# Reading an antibody interface, one variant at a time

Our target was an antibiotic biosynthesis monooxygenase from Bacteroidota.

Target sequence: MIVRLVKLRFRESEIPSFLNNFEKVKSDIRAFKGCLYLELLKDAEDPSIFFTHSHWESDEALQGYRNSDLFKGIWANTKPKFSGKPEAWSTNSLDKQV

Starting antibody Fv, numbered sequentially along each chain: VH: QVQLQESGPGLVKPSETLSLTCTVSGFSLTDYGLHWVRQAPGKGLEWLGVIEPDGDIYYNTPFTSRLTISVDTSKNQFSLKLSSVTAADTAVYYCARSDDLPLDHWGQGTLVTVSS VL: EIVLTQSPDFQSVTPKEKVTITCRASQSVYYFFHWYQQKPDQSPKLLIKHVPDLESGIPSRFSGSGSGTDFTLTINSLEAEDAATYYCQQAQFDYSTFGQGTKLEIK

Here is the predicted structure of the unmutated complex.
Amino acid sequence: MIVRLVKLRFRESEIPSFLNNFEKVKSDIRAFKGCLYLELLKDAEDPSIFFTHSHWESDEALQGYRNSDLFKGIWANTKPKFSGKPEAWSTNSLDKQV
Amino acid sequence: QVQLQESGPGLVKPSETLSLTCTVSGFSLTDYGLHWVRQAPGKGLEWLGVIEPDGDIYYNTPFTSRLTISVDTSKNQFSLKLSSVTAADTAVYYCARSDDLPLDHWGQGTLVTVSS
Amino acid sequence: EIVLTQSPDFQSVTPKEKVTITCRASQSVYYFFHWYQQKPDQSPKLLIKHVPDLESGIPSRFSGSGSGTDFTLTINSLEAEDAATYYCQQAQFDYSTFGQGTKLEIK
Repeated sequence: MIVRLVKLRFRESEIPSFLNNFEKVKSDIRAFKGCLYLELLKDAEDPSIFFTHSHWESDEALQGYRNSDLFKGIWANTKPKFSGKPEAWSTNSLDKQV
Repeated sequence: QVQLQESGPGLVKPSETLSLTCTVSGFSLTDYGLHWVRQAPGKGLEWLGVIEPDGDIYYNTPFTSRLTISVDTSKNQFSLKLSSVTAADTAVYYCARSDDLPLDHWGQGTLVTVSS
Repeated sequence: EIVLTQSPDFQSVTPKEKVTITCRASQSVYYFFHWYQQKPDQSPKLLIKHVPDLESGIPSRFSGSGSGTDFTLTINSLEAEDAATYYCQQAQFDYSTFGQGTKLEIK
């Protein structure tokens, strides 16, 4: 299982539009083959910073999404809103306390 | 308040380069996608390309070898160059901007005729 | 490559009629789908964005619907000023394509 974190920084004027677009697409992402979890996070201090937090069955599943027409469309509509380059981490869960 | 206006020669000779400039006002060039679209007389809309806020440029596939889009933020302008033109390139050329890729504001268009 | 096919190419219409224009995509375009209106000798004008979202200043007689590959523009009570050519657009990728257009004329 891959835990994927993507940090996004937006121009402030684009944040409402980004949130509206996420509402339209979140179900398609969550239903994508191999997606196990999806969450949008906002940084507690910097209002321009957001994270997508997602879980994928495998790296193959994550790459299947990232190469998909769905992802390409999401990216084409989101990338113009950034004020800084996105950062991403693919991690393995080592220890989880519930 | 948002305005885009195309300018350039209305007549271009075959095999030469078509050059157009779009002058904008009421918004920052770096906040929006900047597009070129054309329409041959009596025909539909044909998307040519975009320069995105991050500087990435994308061209419609048939034009990748002939088309250059550039921006000059100091002049509030972006430009189109189309090389090696033929009569098939006769069209009204529009500049437009995008937010989320819909083209929400358009210039009035300028007719470019390719003729000897 | 995504091809958009509009139907009909042309329609002669009577004021106050309900008019429906369809657009079919060769593959799913999700919500990355928009409609434009172009009156004679004018620039195109954004009408509807992201499938059903009316652009500011557009009359409520216009509506958009659909999903996946099949999309519809509806004019519930046509007015004479709605005589124009209508274009659908997909913007799913780094590039965009338009449908071939649907021309509406007043009878």

Every structure and binding effect that follows was computed, and none was measured.

## 1. VH D100G

We begin in CDR-H3, where VH D100G came out far ahead in the prediction. The aspartate had hydrogen-bonded to target N21 and formed a salt bridge with K81, whereas glycine only grazed N77 and K81. Meanwhile, VL Y30 moved from target D28 to D69. Those contacts hardly explain the gain, though a smaller, more flexible residue may have let the loop settle better. This became the working design.

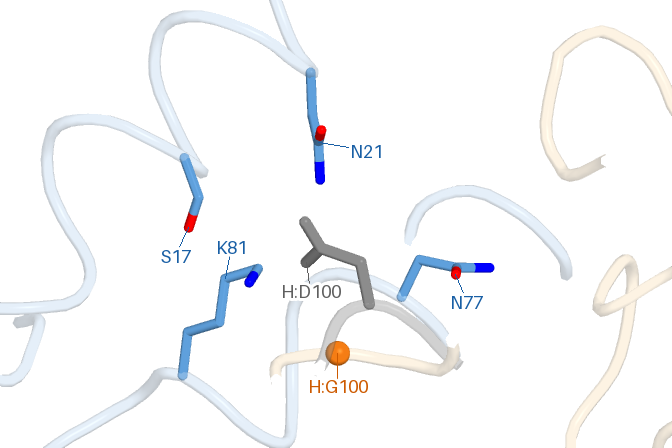
VH D100G, with the old side chain in gray, the new residue in orange, and target S17, N21, N77 and K81 in blue. Each close-up shows one of several predicted models, with close polar atoms joined by dashes; the text counts only contacts that most of the models share.

## 2. VL F32M and Q92Y

With VL F32M and Q92Y together, the modelled interaction got much weaker. VL F32 had rested against target G73, I74 and N77, while VL Q92 had hydrogen-bonded to the backbone of D69 and G73. The variant could not be placed reliably on the target. Both mutations altered residues facing one helical stretch, and either could have been responsible.

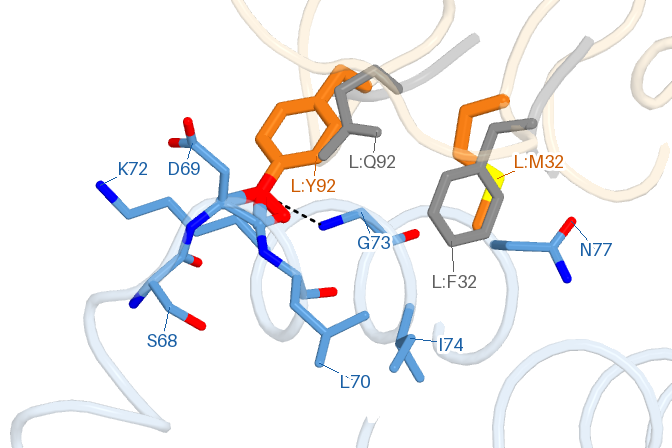
VL Q92Y and F32M beside target S68, D69, L70, K72, G73, I74 and N77.

## 3. VH P53L and VL Y31F

Pairing VH P53L with VL Y31F put the variant behind the working design in the prediction. Leucine lay against target P80, as proline had. Phenylalanine kept the tyrosine's contact with target K24 and added N21 and V25, and VL P52 also settled against K24. Notice that touching more of the target did not help. The missing hydroxyl may have mattered, but so may the loss of proline's rigidity.

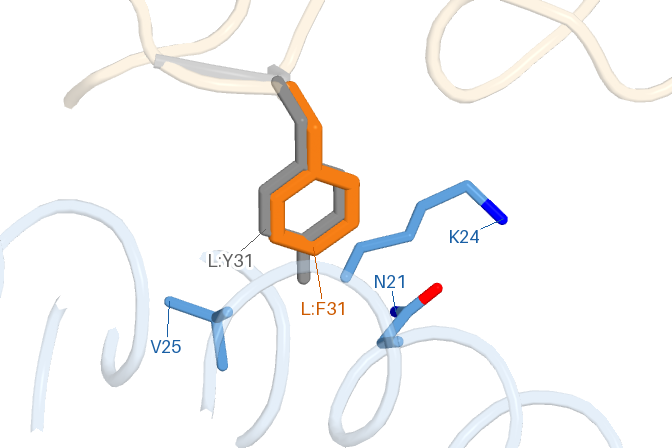
VL Y31F with target N21, K24 and V25.

## 4. VH P53S and D54N

In CDR-H2, VH P53S and D54N weakened the modelled interaction. Serine replaced packing against target P80 with a hydrogen bond to its backbone. Asparagine, being neutral, gave up the aspartate's salt bridge and merely brushed target K79. VL D94 picked up a bridge to that lysine, but the result suggested that the charge in CDR-H2 was worth keeping, although the serine could share the blame.

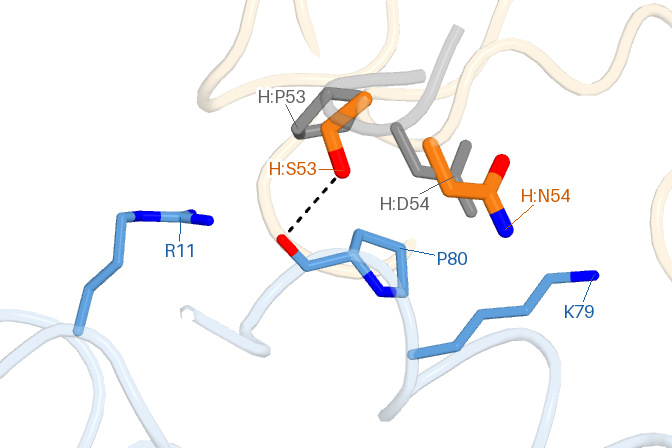
VH P53S and D54N near target R11, K79 and P80.

## 5. VH D56E and VL D53T

The variant carrying VH D56E and VL D53T came out far behind in the prediction. The longer glutamate still paired with target K79, but VH D54 lost its bridge there as VL D94 gained one. VL D53 had offered a hydrogen bond to target N20 and a salt bridge to K24; threonine managed only a hydrogen bond to K24. Disturbed pairing at either lysine could explain the loss.

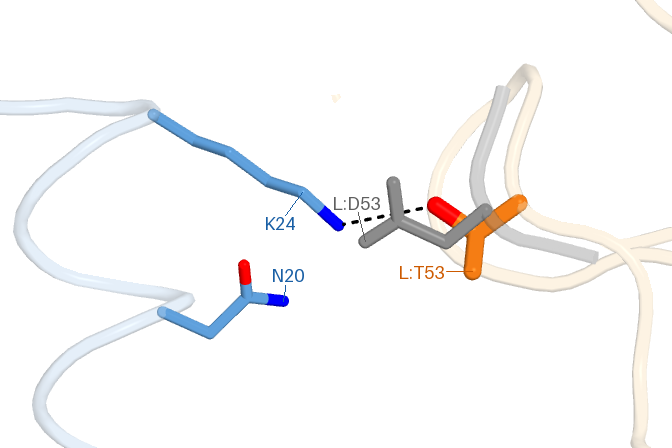
VL D53T with target N20 and K24.

## 6. VL D53K

What about reversing a charge? With VL D53K alone, the modelled interaction got weaker. The links to target N20 and K24 disappeared, the new lysine found no lasting partner, and the antibody took a different pose. A reasonable inference is that target K24 favored an acidic neighbor over another positive charge. The working design still carried only VH D100G.

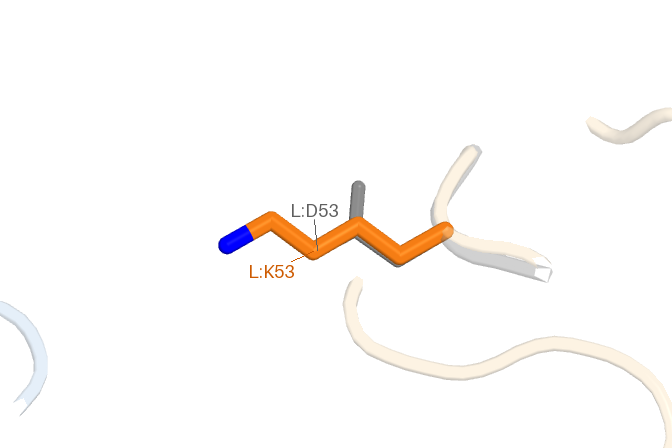
VL D53K, with the old binder laid onto the new pose and no target residue near enough to draw.

## 7. VH D31Q and Y58E

Next came VH D31Q with Y58E, which fell behind in the prediction. VH D31 had held target R11 through a salt bridge, packing and a backbone hydrogen bond, and VH Y58 had hydrogen-bonded to K79. Neither replacement kept a stable contact. The losses spread further: VH P53 left target P80, and VH D56 and D99 lost their bridges to K79 and K81, respectively.

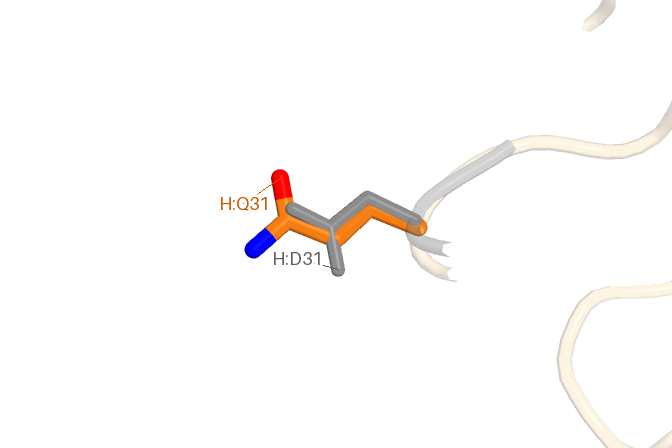
VH D31Q, with the old binder superimposed on the new pose and no target residue within drawing range.

## 8. VH D54Y, VL F32Q and VL P52T

Three mutations, VH D54Y, VL F32Q and VL P52T, made the modelled interaction much weaker. The original residues had, in turn, bridged to target K79, covered G73, I74 and N77, and skimmed K24. No dependable pose emerged. As in variant 2, replacing VL F32 accompanied a large loss, which hinted that its ring mattered without isolating it.

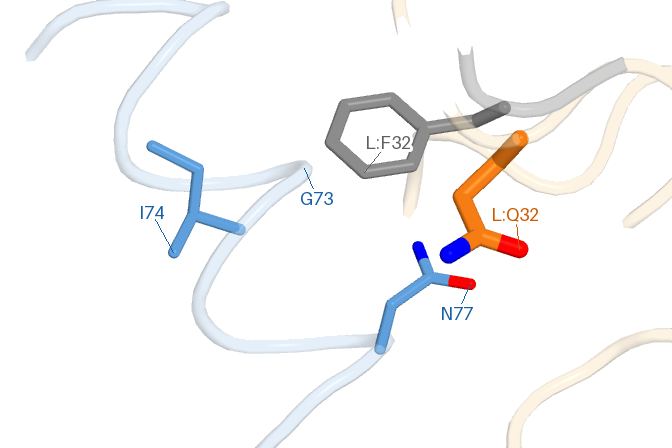
VL F32Q, with the variant laid onto the earlier design's pose, beside target G73, I74 and N77.

## 9. VH D31Y

On its own, VH D31Y came out behind in the prediction. Tyrosine still leaned on target R11, but the salt bridge and backbone hydrogen bond were gone, and VL Y30 slipped from target D69 back to D28. In this pose, the arginine seemed better served by a carboxylate than by an aromatic ring.

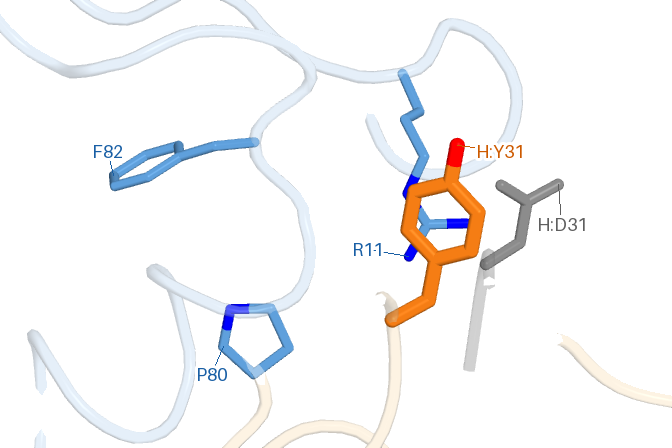
VH D31Y with target R11, P80 and F82.

## 10. VL Y31L

In CDR-L1, VL Y31L left the modelled interaction much weaker. Tyrosine had lain against target K24, and leucine reached both K24 and V25, so the contacts alone do not account for the drop. Perhaps the broad ring and its hydroxyl suited the lysine's long side chain and polar surroundings better than a branched hydrocarbon did.

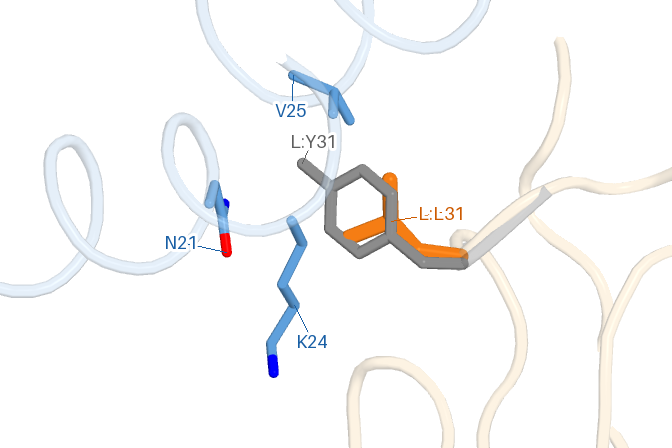
VL Y31L beside target N21, K24 and V25.

## 11. VH Y58G, VH G100A and VL D53S

The combination of VH Y58G, VH G100A and VL D53S landed far behind in the prediction, with no trustworthy placement. It removed the tyrosine that had hydrogen-bonded to target K79 and the aspartate that had engaged N20 and K24. It also added a methyl group where glycine had lightly touched target N77 and K81. We cannot separate those effects.

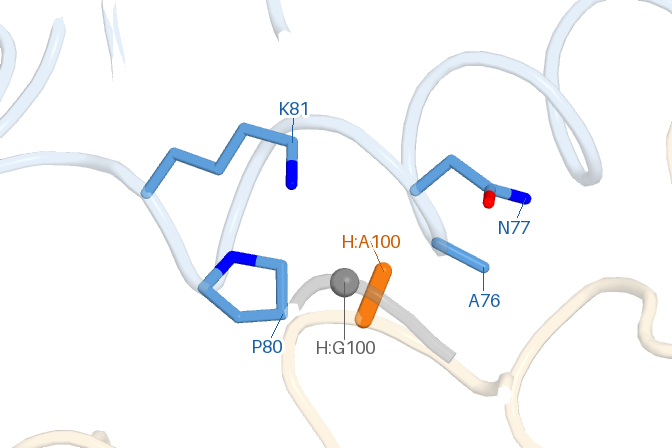
VH G100A with target A76, N77, P80 and K81.

## 12. VH P53D and VL F93V

With VH P53D and VL F93V, the modelled interaction got stronger. Aspartate traded proline's contact with target P80 for a salt bridge to K79, while valine kept phenylalanine's contact with K72 and released D69.

The pose shifted as well. VL Y30 met target D28, VL H50 gained a backbone hydrogen bond with K24, and VL P52 pressed against that lysine. VH D31 let go of target R11 entirely. Extra negative charge near K79 plausibly helped, though neither mutation was tested alone. Both entered the working design.

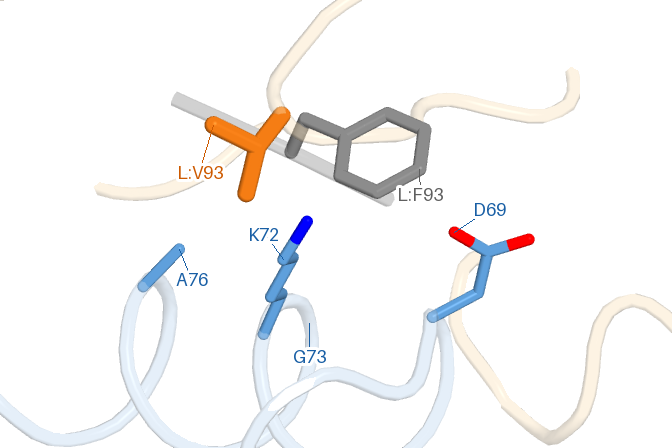
VL F93V beside target D69, K72, G73 and A76.

## 13. VL Y30R

Against this updated working design, VL Y30R came out far behind in the prediction. Tyrosine had nestled against target D28 and L70. You might expect arginine to pair with D28, but the variant had no reliable pose in which to check. The ring's packing was probably worth more than a potential charge pair.

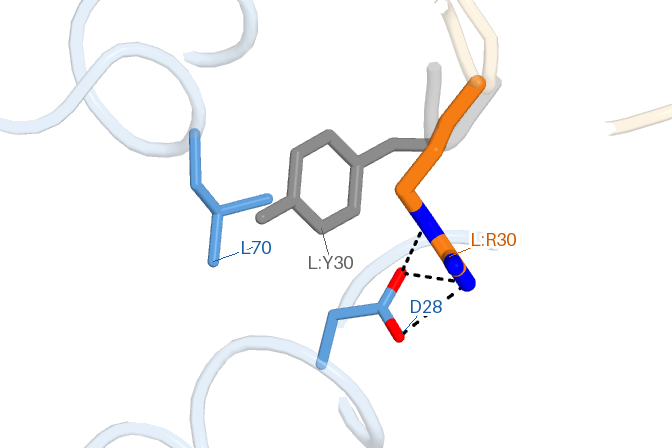
VL Y30R with target D28 and L70.

## 14. VH E52D, VH D99E and VL P52D

Together, VH E52D, VH D99E and VL P52D moved the design ahead in the prediction. VH position 52 made no persistent contact before or after. The longer VH E99 rested on target P80, which aspartate had only grazed.

VL D52 took over the hydrogen bond to target N20 and the salt bridge to K24 from VL D53. Nearby, VL H50 gained packing and a hydrogen bond with target N21, and VL Y31 reached N77. The new acid may have improved the fit along this helix, but the credit belonged to the set. All three mutations were carried forward.

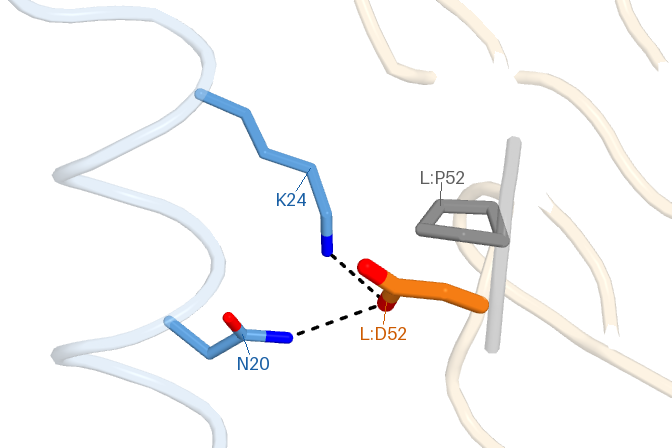
VL P52D with target N20 and K24.

## 15. VL Q92T

In CDR-L3, VL Q92T weakened the modelled interaction. By now the glutamine made only glancing contact with target D69, and threonine made none that lasted. So small a difference explains little; the beta-branched side chain may have suited the loop less well. The glutamine stayed.

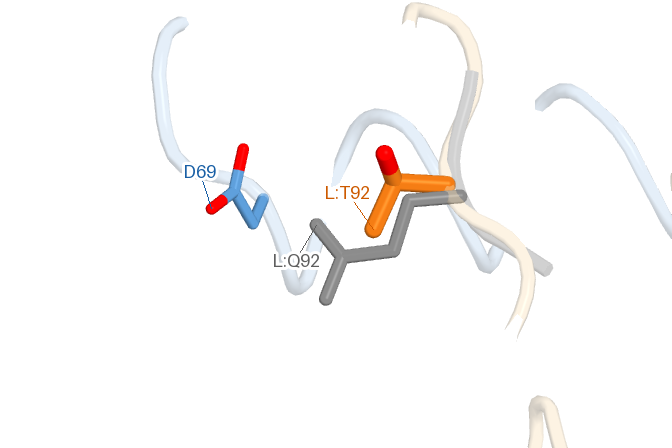
VL Q92T near target D69.

## 16. VH G100A, VH L101F and VL Y31F

The variant with VH G100A, VH L101F and VL Y31F came out behind in the prediction. Alanine sat against target N77, which glycine had only brushed. However, VH F101 kept just A76, losing leucine's packing and backbone hydrogen bond with N77, and VL F31 lost N77 too. VL H50 let go of target N21 and VL D52 lost its bond to N20, while VL D53 regained N20 and K24. A poorer fit around these asparagines was one possible cause.

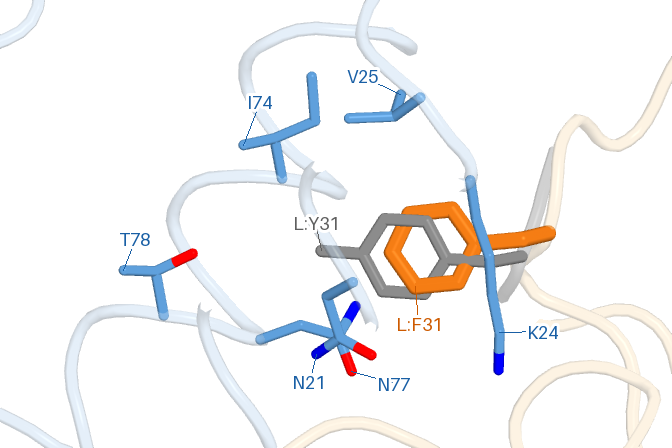
VL Y31F with target N21, K24, V25, I74, N77 and T78.

## What the predictions favored

The best design overall was variant 14, far ahead of the start in the prediction. It carried VH E52D, P53D, D99E and D100G with VL P52D and F93V, and its interface was modelled with confidence.

Final sequence: VH: QVQLQESGPGLVKPSETLSLTCTVSGFSLTDYGLHWVRQAPGKGLEWLGVIDDDGDIYYNTPFTSRLTISVDTSKNQFSLKLSSVTAADTAVYYCARSEGLPLDHWGQGTLVTVSS VL: EIVLTQSPDFQSVTPKEKVTITCRASQSVYYFFHWYQQKPDQSPKLLIKHVDDLESGIPSRFSGSGSGTDFTLTINSLEAEDAATYYCQQAQVDYSTFGQGTKLEIK

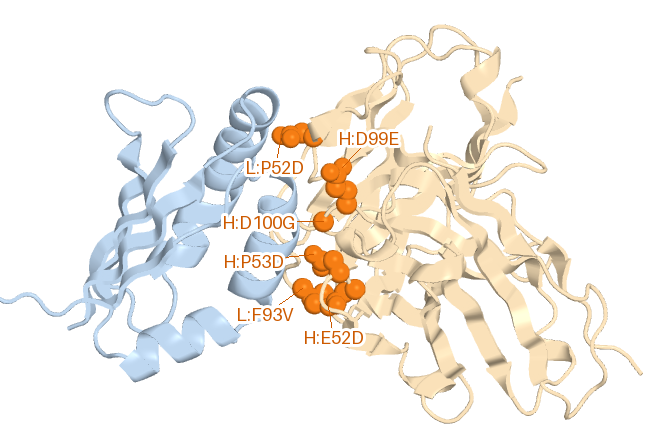
The whole final complex, with the target in pale blue, the binder in pale orange and side chains that differ from the start as orange spheres.

So what did this target want? First, the predictions favored acids beside two target lysines: VH D53 and D54 at K79, and VL D52 at K24, where it also hydrogen-bonded to N20. Aspartate at VH 31 was preferred while it faced target R11, a contact the final pose did without.

Second, they favored aromatic side chains against the target's helices: VL Y30 on D28 and L70, VL Y31 across N21, K24, V25 and N77, and VL F32 over G73 and I74. VL H50 added hydrogen bonds to N21, K24 and N77. Around these, VH L101 covered A76 and N77, VH E99 met P80, and VL V93 met K72. Glycine was preferred at VH 100 and glutamine at VL 92, despite their scant contacts.

The clearest things to avoid, by these predictions, were arginine at VL 30, leucine at VL 31, aspartate at VH 100 and a positive charge facing target K24. Replacing VL F32 or removing an acid beside target K79 also looked costly, although that evidence came only from combined mutations.